What a nanobody needs at a greasy, lysine-rimmed face of a polyketide cyclase-like protein

The target is a protein from Reichenbachiella in the polyketide cyclase / dehydrase and lipid transport family, and the binder is a nanobody. The site poses a mixed chemical problem: oily side chains from strands and a helix form its middle, while lysines and an arginine crowd its edges. A binder must cover the oil without stranding charge on it, and must also satisfy the polar backbone of a strand. All structures and outcomes here are computed, not measured: each reflects how a prediction model scores the modelled interface.

Target sequence: MKNIETEILIDAPVEVVWRVLMNFEAYRHWNPFLTVEGEAILGNKLDVIINMDGRKNFFKPKVVAYEEGRRFEWTGKLLLKGLFAGNHYFKLHPVTEFQTQFVHGENFTGILQGAIMKKVRDKTIKGFETMNEAMKTYTEEQVI
Starting nanobody: EVQLVESGGGLVQAGGSLRLSCVASGIFLQPIESAWYRQPPGNERDWVATIFMGFTLDADSVKGRFTVSRDNAKNTLYLQMNSLEPEDTATYYCWDNVDDIWGQGTLVTVSS

In silico complex, binder last:
Amino acid sequence: MKNIETEILIDAPVEVVWRVLMNFEAYRHWNPFLTVEGEAILGNKLDVIINMDGRKNFFKPKVVAYEEGRRFEWTGKLLLKGLFAGNHYFKLHPVTEFQTQFVHGENFTGILQGAIMKKVRDKTIKGFETMNEAMKTYTEEQVI
Amino acid sequence: EVQLVESGGGLVQAGGSLRLSCVASGIFLQPIESAWYRQPPGNERDWVATIFMGFTLDADSVKGRFTVSRDNAKNTLYLQMNSLEPEDTATYYCWDNVDDIWGQGTLVTVSS
Repeated sequence: MKNIETEILIDAPVEVVWRVLMNFEAYRHWNPFLTVEGEAILGNKLDVIINMDGRKNFFKPKVVAYEEGRRFEWTGKLLLKGLFAGNHYFKLHPVTEFQTQFVHGENFTGILQGAIMKKVRDKTIKGFETMNEAMKTYTEEQVI
Repeated sequence: EVQLVESGGGLVQAGGSLRLSCVASGIFLQPIESAWYRQPPGNERDWVATIFMGFTLDADSVKGRFTVSRDNAKNTLYLQMNSLEPEDTATYYCWDNVDDIWGQGTLVTVSS
């Protein structure tokens, strides 16, 4: 229960996938799961809205990893230890010159009880998979 | 410029009810987490209830008696407090995770 990780193969070069991931303004055209504003600079806070189950949830995570063309991560802590802190990550692995494995995951810490944790996990997986499919579709249209 | 303002506190007899409000001044979106805390006289601030992504959690001491909710159109967090007891006497604070800010508090006094 500490980790959620999803992945998808995108028929595009890794540099194209990275540009789509890091162009936050364009998310409004394809990304049903996230809205992101700010600069992806190590230590910066971003303004993030997570869309899950028709709810828009706002938080200000901090960028904790940025490796051009390979890895982008942020961490959101829930102060006062309500439910959990989450480390949200994206990783890119070129499979071929024209195909990229896009990995989308979250590491959880904190105190959640069984049934609530299962619901949070299930919703998170659905949200990740929805974003992954939208990203695949949008990115592959860009290379055509 | 974002500020949280609690209201609705006061003197109430044991067994009574109060509804606390926490209004956010300024513009912010629905926080992923909002919470109520309370500080009894001479004691530390204790967690009361949280709303996180539509799920609610309550401290055992208030379970079944207090209900946290949020009206996003009014930027207001609520705490409905029923079956109040003298042990619930405290200053109640709201908090949200987006700006990591606290309100100024509203005093609830429950007489025996």

Numbering runs sequentially along each chain, not by an antibody scheme. At the start, the binder's first loop (CDR1) lies along target Asn57 to Phe59, the second (CDR2) reaches helix residues Ile116 to Lys123, and the third (CDR3) covers Phe58, Lys60 and Leu79. Each design below changes the template, meaning the best design so far.

Problem: The changes are F28Y and E33A, both in CDR1. Phe28 has no steady contact with the target, while Glu33 sets an acid against target Leu78. What do the two changes do together?

Solution: The design is more likely to bind, by the model, and becomes the template. Tyr28 still touches nothing steadily, and Ala33 stays against Leu78. Binder Trp47 and Thr50 now reach target Leu79. A likely reason is that an acid no longer faces an oily leucine, though the changes are not tested separately.

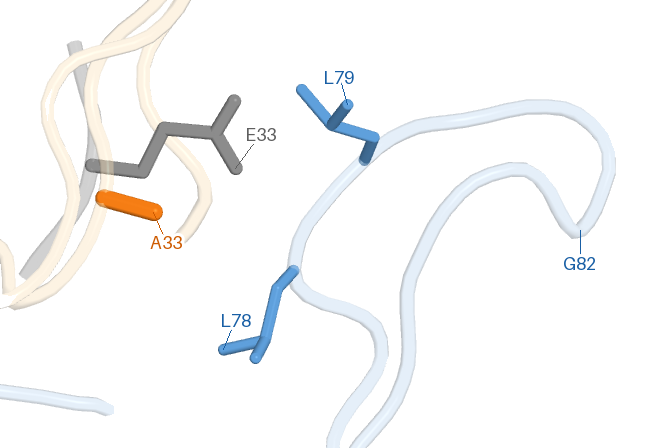
Close-up of E33A, with the old side chain gray, the new one orange and target residues Leu78, Leu79 and Gly82 blue. In every panel, a dashed line is a polar contact in that particular model; the text follows the consensus of the predictions, so the two can differ.

Problem: L29A trims a CDR1 side chain that rests on target Phe58. F52G removes a CDR2 ring that touches target Leu78, Phe84, Phe108 and Val120. Can the interface spare both?

Solution: The design scores far below the template, which stays. The model no longer settles on a reliable placement, so there are no new contacts to read. The loss of oily surface, most of it at position 52, probably matters.

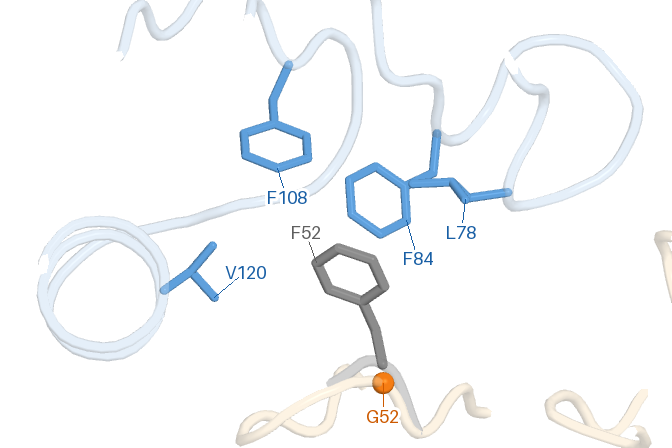
Close-up of F52G, laid onto the earlier design's pose, with target residues Leu78, Phe84, Phe108 and Val120.

Problem: I32G strips a CDR1 side chain that sits against target Asn57 and Phe59 and whose backbone pairs with that of Phe58. L57P alters a CDR2 leucine touching target Ile111, Leu112 and Ile116. How does the pair fare?

Solution: It is computed to be strongly unfavorable, and the template is unchanged. Again no dependable binding arrangement emerges. Glycine has no side chain with which to fill the space isoleucine leaves, which may contribute; the share due to proline is unknown.

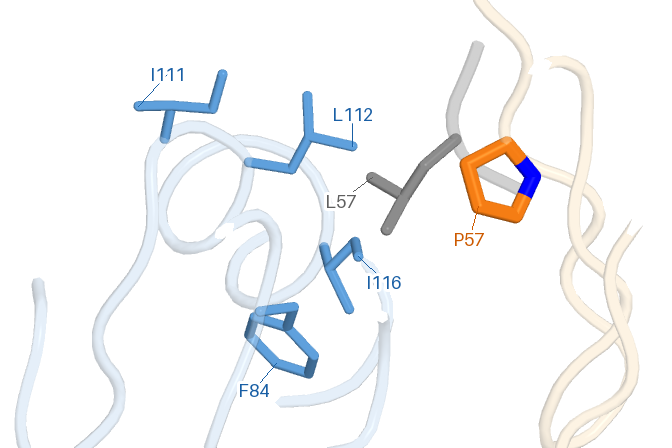
Close-up of L57P, with target residues Phe84, Ile111, Leu112 and Ile116.

Problem: Three changes come together: I32L in CDR1, and F55D and T56M in CDR2. Ile32 has the contacts just described, Phe55 lies over target Ile116, Lys119, Val120 and Lys123, and Thr56 only grazes Ile116. Does an acid near two lysines suit the site?

Solution: Not in this company: the design is far less likely to bind, by the model, and the template stays. No trustworthy pose remains. Aspartate could attract lysine, but it cannot replace the ring's oily surface, a plausible part of the loss.

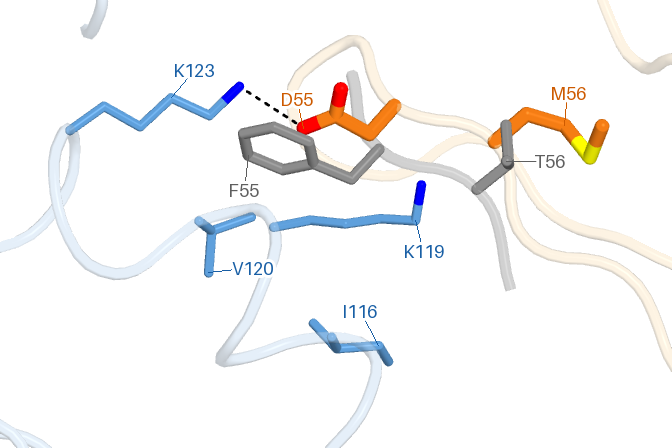
Close-up of F55D and T56M, with target residues Ile116, Lys119, Val120 and Lys123.

Problem: Q30S and P31Q alter CDR1, and F55H alters CDR2. Gln30 pairs backbone to backbone with target Phe58, Pro31 lightly touches Asn57 and Phe58, and Phe55 covers the helix as before. What happens when all three become polar or stay so?

Solution: The design is greatly inferior by the score, so the template holds. Gln31 takes over the backbone pairing with Phe58 and also touches Lys56, while Ser30 makes only slight contact. His55 keeps Lys119 alone. The smaller, more polar ring probably covers the helix less well.

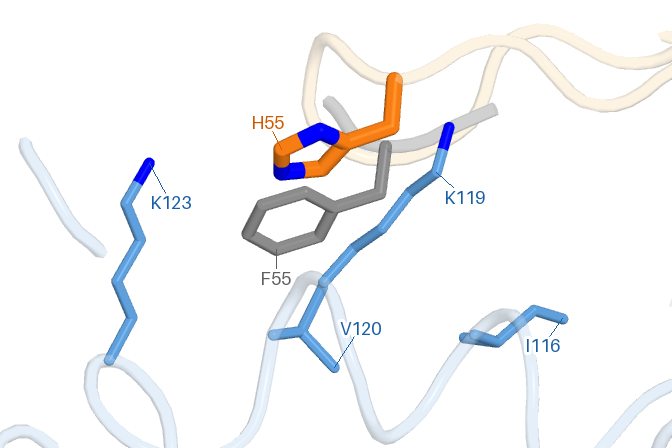
Close-up of F55H, with target residues Ile116, Lys119, Val120 and Lys123.

Problem: L29Y and F52W enlarge two side chains, in CDR1 and CDR2. Leu29 rests on target Phe58; Phe52 touches Leu78, Phe84, Phe108 and Val120. Is more aromatic surface welcome?

Solution: This design, too, scores far below the template, which is kept. Tyr29 still meets Phe58, and Trp52 trades Phe108 for Ile116. Elsewhere, binder Glu44 loses its salt bridge with target Lys81, and Trp47 gives up Leu79 and Ile111 for Leu112. Trp52's extra bulk may disturb the fit.

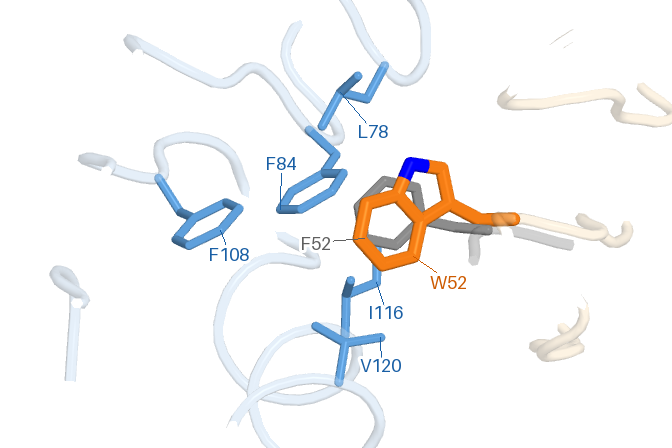
Close-up of F52W, with target residues Leu78, Phe84, Phe108, Ile116 and Val120.

Problem: F52Q and F55G remove both CDR2 phenylalanines, one set against target Leu78, Phe84, Phe108 and Val120, the other against Ile116, Lys119, Val120 and Lys123. What is left without the two rings?

Solution: Very little, by the model: the design is far less likely to bind, no reliable pose forms, and the template remains. Losing two oily surfaces at once is the likely cause, though their shares cannot be split.

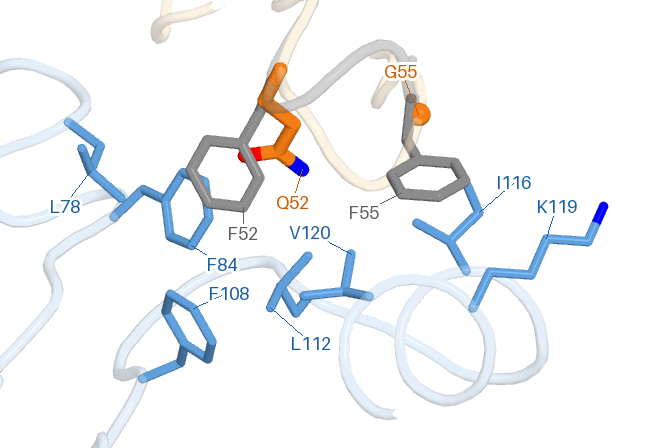
Close-up of F52Q and F55G, laid onto the earlier design's pose, with target residues Leu78, Phe84, Phe108, Leu112, Ile116, Lys119 and Val120.

Problem: L29D puts an acid in CDR1 where leucine meets target Phe58. In CDR2, T50V changes a threonine touching Leu79, and F55W widens the ring over Ile116, Lys119, Val120 and Lys123. Do these balance?

Solution: They appear to, as the score is about level with the template's, which is retained. Asp29 has no steady contact, Val50 adds Leu112, and Trp55 keeps all its neighbors but Ile116. The Glu44 salt bridge with Lys81 disappears. Tryptophan probably preserves the aromatic cover at position 55.

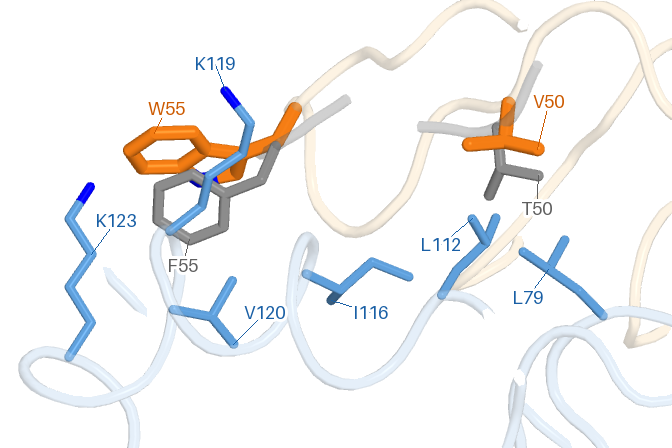
Close-up of F55W and T50V, with target residues Leu79, Leu112, Ile116, Lys119, Val120 and Lys123.

Problem: I32T in CDR1 joins W95M and N97M in CDR3. Ile32 touches target Asn57 and Phe59 and pairs with Phe58's backbone, Trp95 spans Leu78, Leu79 and Leu80, and Asn97 meets Leu78. Can threonine and two methionines do the same work?

Solution: The design is computed to be highly unfavorable, and the template stands. Thr32's side chain bonds to the backbone of Phe58, and Met97 touches Leu78 and Leu79, yet Met95 has no steady contact. Losing tryptophan's broad surface over the leucines is a likely factor.

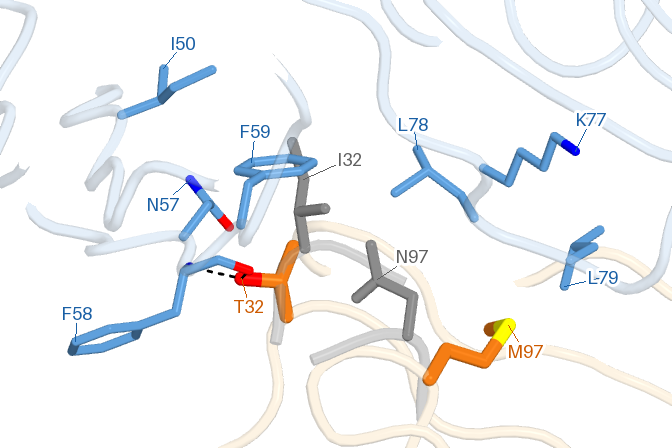
Close-up of I32T and N97M, with target residues Ile50, Asn57, Phe58, Phe59, Lys77, Leu78 and Leu79.

Problem: F52L and F55L swap both CDR2 rings for leucine. Phe52 covers target Leu78, Phe84, Phe108 and Val120; Phe55 covers Ile116, Lys119, Val120 and Lys123. Is oiliness enough without the rings?

Solution: The design scores below the template, plainly but not drastically, and is not carried forward. Leu52 keeps only Phe84, while Leu55 loses only Ile116. Leucine is oily but smaller, which fits the reduced contact at 52.

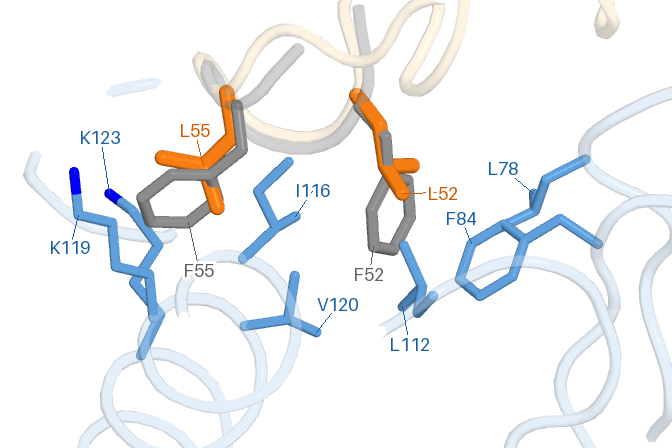
Close-up of F55L and F52L, with target residues Leu78, Phe84, Leu112, Ile116, Lys119, Val120 and Lys123.

Problem: Q30L and I32T fall in CDR1, W95K in CDR3. Gln30 and Ile32 both pair with the backbone of target Phe58, Ile32 also touches Asn57 and Phe59, and Trp95 lies across Leu78 to Leu80. Does the site accept a lysine there?

Solution: With these partners, it does not: binding is predicted to be far less likely, and the template persists. The model finds no firm placement. Lysine would put a positive charge against three leucines, a probable penalty, but its share is untested.

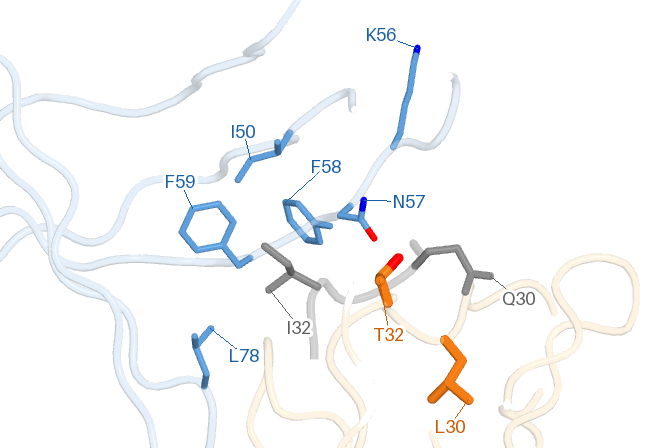
Close-up of I32T and Q30L, laid onto the earlier design's pose, with target residues Ile50, Lys56, Asn57, Phe58, Phe59 and Leu78.

Problem: W95Y and V98A both shrink CDR3 side chains. Trp95 touches target Leu78, Leu79 and Leu80, and Val98 touches Phe58, Phe59 and Lys60. Is a smaller ring with a smaller neighbor sufficient?

Solution: By the score, the design is vastly inferior, and the template does not move. No dependable pose survives. Both changes remove oily surface, which may explain the drop, even though tyrosine is still aromatic.

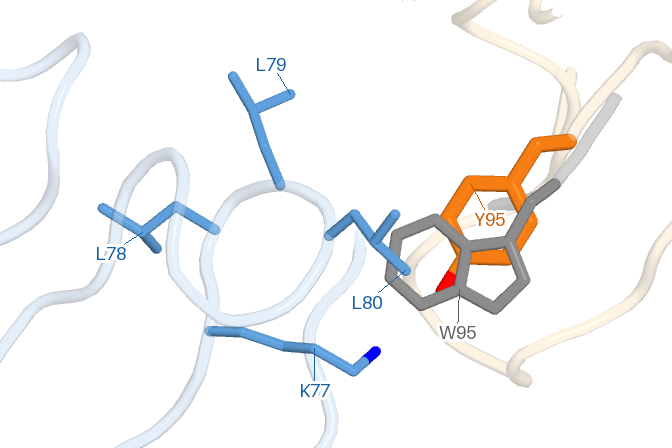
Close-up of W95Y, with target residues Lys77, Leu78, Leu79 and Leu80.

Problem: L29R enters CDR1, where leucine rests on target Phe58. M53F and G54E enter CDR2: Met53 touches Met52, Val120 and Lys123, with a backbone bond to Lys123, while Gly54 has no steady contact. What do a new base, ring and acid bring?

Solution: The design scores above its predecessor and becomes the template. Arg29 stays against Phe58 despite lying near like-charged Lys60, Phe53 meets Met52 and Asn57, and Glu54 forms a salt bridge with target Arg55. That pairing of opposite charges plausibly helps, but no single change can claim the gain.

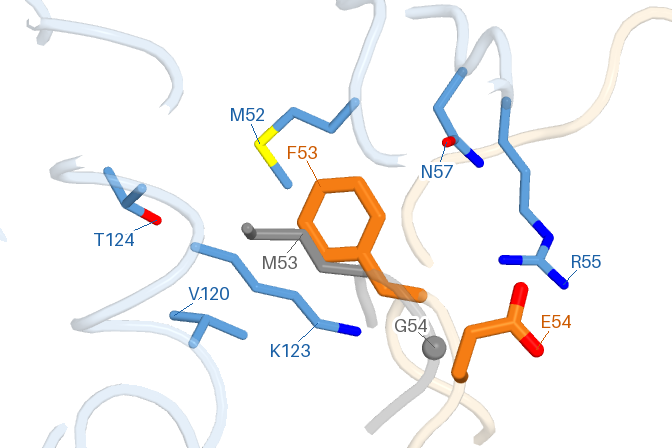
Close-up of M53F and G54E, with target residues Met52, Arg55, Asn57, Val120, Lys123 and Thr124.

Problem: N97S, V98T and D99N all alter CDR3. Asn97's side chain bonds to the backbone of target Phe58 and touches Leu78, Val98 rests on Phe58, and Asp99 has no steady contact. Can this loop be re-tuned with small polar groups?

Solution: The design is less likely to bind, by the model, and the template stays. Ser97 keeps Leu78 but loses the bond to Phe58. Thr98 gains one there and also touches Phe59; Asn99 remains without contact. The lost Asn97 bond may matter, but the trade looks nearly even and does not fully explain the result.

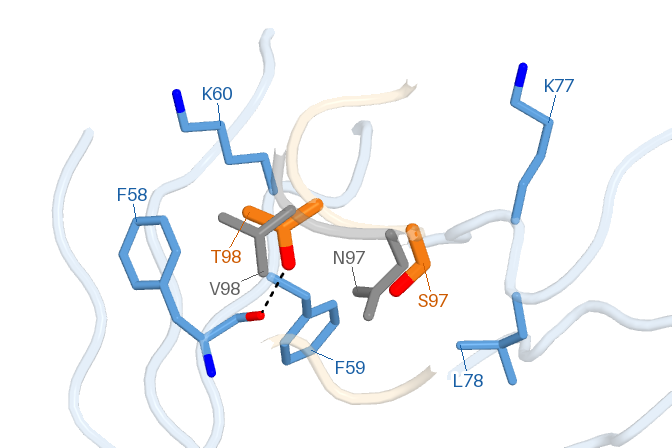
Close-up of V98T and N97S, with target residues Phe58, Phe59, Lys60, Lys77 and Leu78.

Problem: L57V in CDR2 shortens a side chain touching target Ile116 and Lys119. V98T recurs in CDR3, where valine rests on Phe58. How does this pair compare?

Solution: It is inferior by the score, and the template is kept. Val57 retains Lys119 but loses Ile116, while Thr98 again bonds to Phe58's backbone and touches Phe59. Valine's shorter reach is a possible reason; the contacts at 98 alone would not predict a loss.

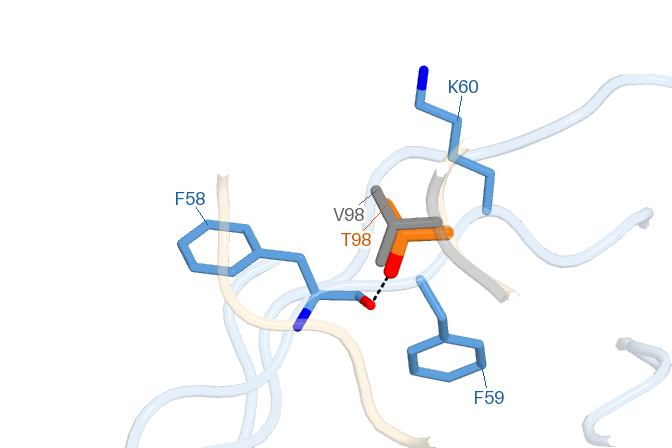
Close-up of V98T, with target residues Phe58, Phe59 and Lys60.

Problem: P31L changes CDR1, and F52L and E54S change CDR2. Pro31 makes a backbone bond to target Asn57, Phe52 touches Leu78, Phe84, Ile116 and Val120, and Glu54 holds its salt bridge with Arg55. What follows?

Solution: A large drop in the score follows, leaving the template in place. Leu31 has no steady contact, Leu52 keeps only Phe84 and Ile116, and Ser54 bonds to Lys123 instead of pairing with Arg55. The smaller side chain at 52 and the lost charge pair are both plausible contributors.

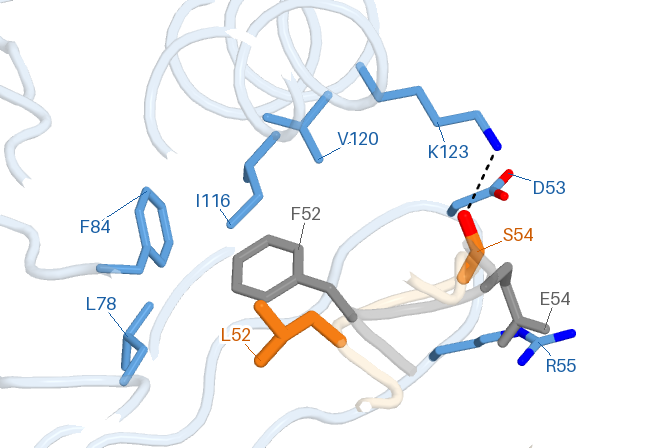
Close-up of F52L and E54S, with target residues Asp53, Arg55, Leu78, Phe84, Ile116, Val120 and Lys123.

Problem: T50L, F53M and E54W all lie in CDR2. Thr50 touches target Leu79, Phe53 touches Met52 and Asn57, and Glu54 is paired with Arg55. Is it worth exchanging a salt bridge for a large ring?

Solution: Here the exchange is computed to be favorable, and the design becomes the template. Leu50 and Met53 keep their predecessors' contacts, while Trp54 spreads over Met52, Arg55, Val120 and Lys123. This broader contact probably outweighs the lost charge pair, though Leu50 may also help.

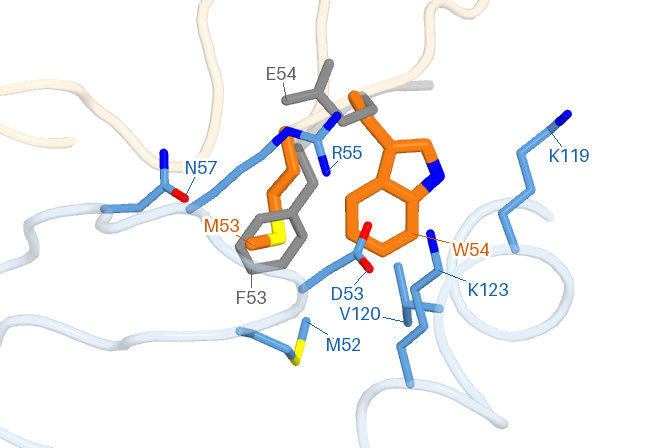
Close-up of E54W and F53M, with target residues Met52, Asp53, Arg55, Asn57, Lys119, Val120 and Lys123.

Problem: R29K keeps a positive charge in CDR1 against target Phe58. In CDR2, M53F restores a ring near Met52 and Asn57, and W54Q replaces the tryptophan over Met52, Arg55, Val120 and Lys123. Do polar bonds compensate?

Solution: The score falls far below the template's, which stands. Lys29 still meets Phe58, and Phe53 adds Ile50. Gln54 bonds to Asp53 and Arg55 but no longer touches Met52, Val120 or Lys123. That lost coverage is the likeliest visible reason, though the changes are not separated.

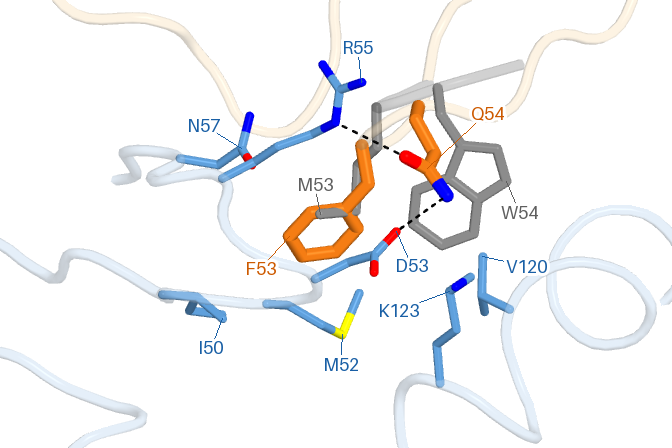
Close-up of W54Q and M53F, with target residues Ile50, Met52, Asp53, Arg55, Asn57, Val120 and Lys123.

The best design overall is therefore the one that brings in Leu50, Met53 and Trp54. It also carries Tyr28, Arg29 and Ala33, and it scores far above the starting nanobody, with a confidently modelled interface.

Final nanobody: EVQLVESGGGLVQAGGSLRLSCVASGIYRQPIASAWYRQPPGNERDWVALIFMWFTLDADSVKGRFTVSRDNAKNTLYLQMNSLEPEDTATYYCWDNVDDIWGQGTLVTVSS

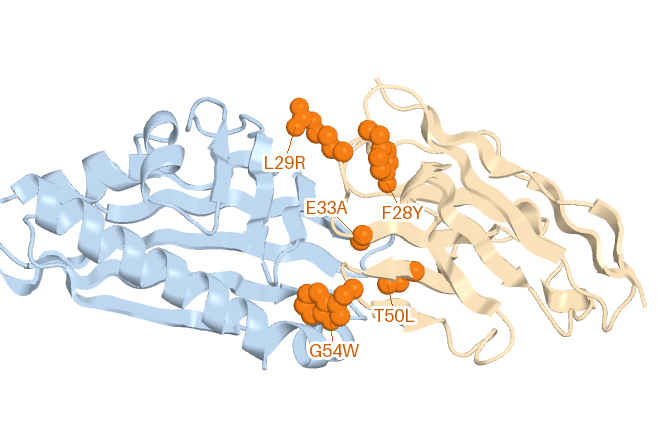
The whole final complex, with the target pale blue, the binder pale orange and the side chains that differ from the start shown as orange spheres.

What does this target want from a binder? The predictions favor broad, oily side chains at its center. Phe52 faces target Leu78, Phe84, Ile116 and Val120, and every design that replaces it scores lower, whether with something smaller, polar or larger. Position 55 favors an aromatic side chain over the helix: tryptophan holds level in mixed company, while aspartate, histidine, glycine and leucine all appear in weaker designs. Trp95 covers Leu78 to Leu80, and no design without it keeps pace.

Along the strand, the predictions favor keeping Ile32 beside Asn57 and Phe59, Asn97 bonded to Phe58's backbone, and Val98 against Phe58. Leu57 also seems best left alone. At the charged rim, position 54 accepts glutamate opposite Arg55 but does better in the design with tryptophan, whose surface also covers Met52, Val120 and Lys123. Leucine at 50 and alanine at 33 suit nearby Leu79, while 29 and 53 tolerate more than one side chain.

The things to avoid are shrinking the central rings, placing charge against the leucines, and assuming that a new hydrogen bond repays lost coverage. Because every design combines changes, these are leanings about positions, not proof about single residues.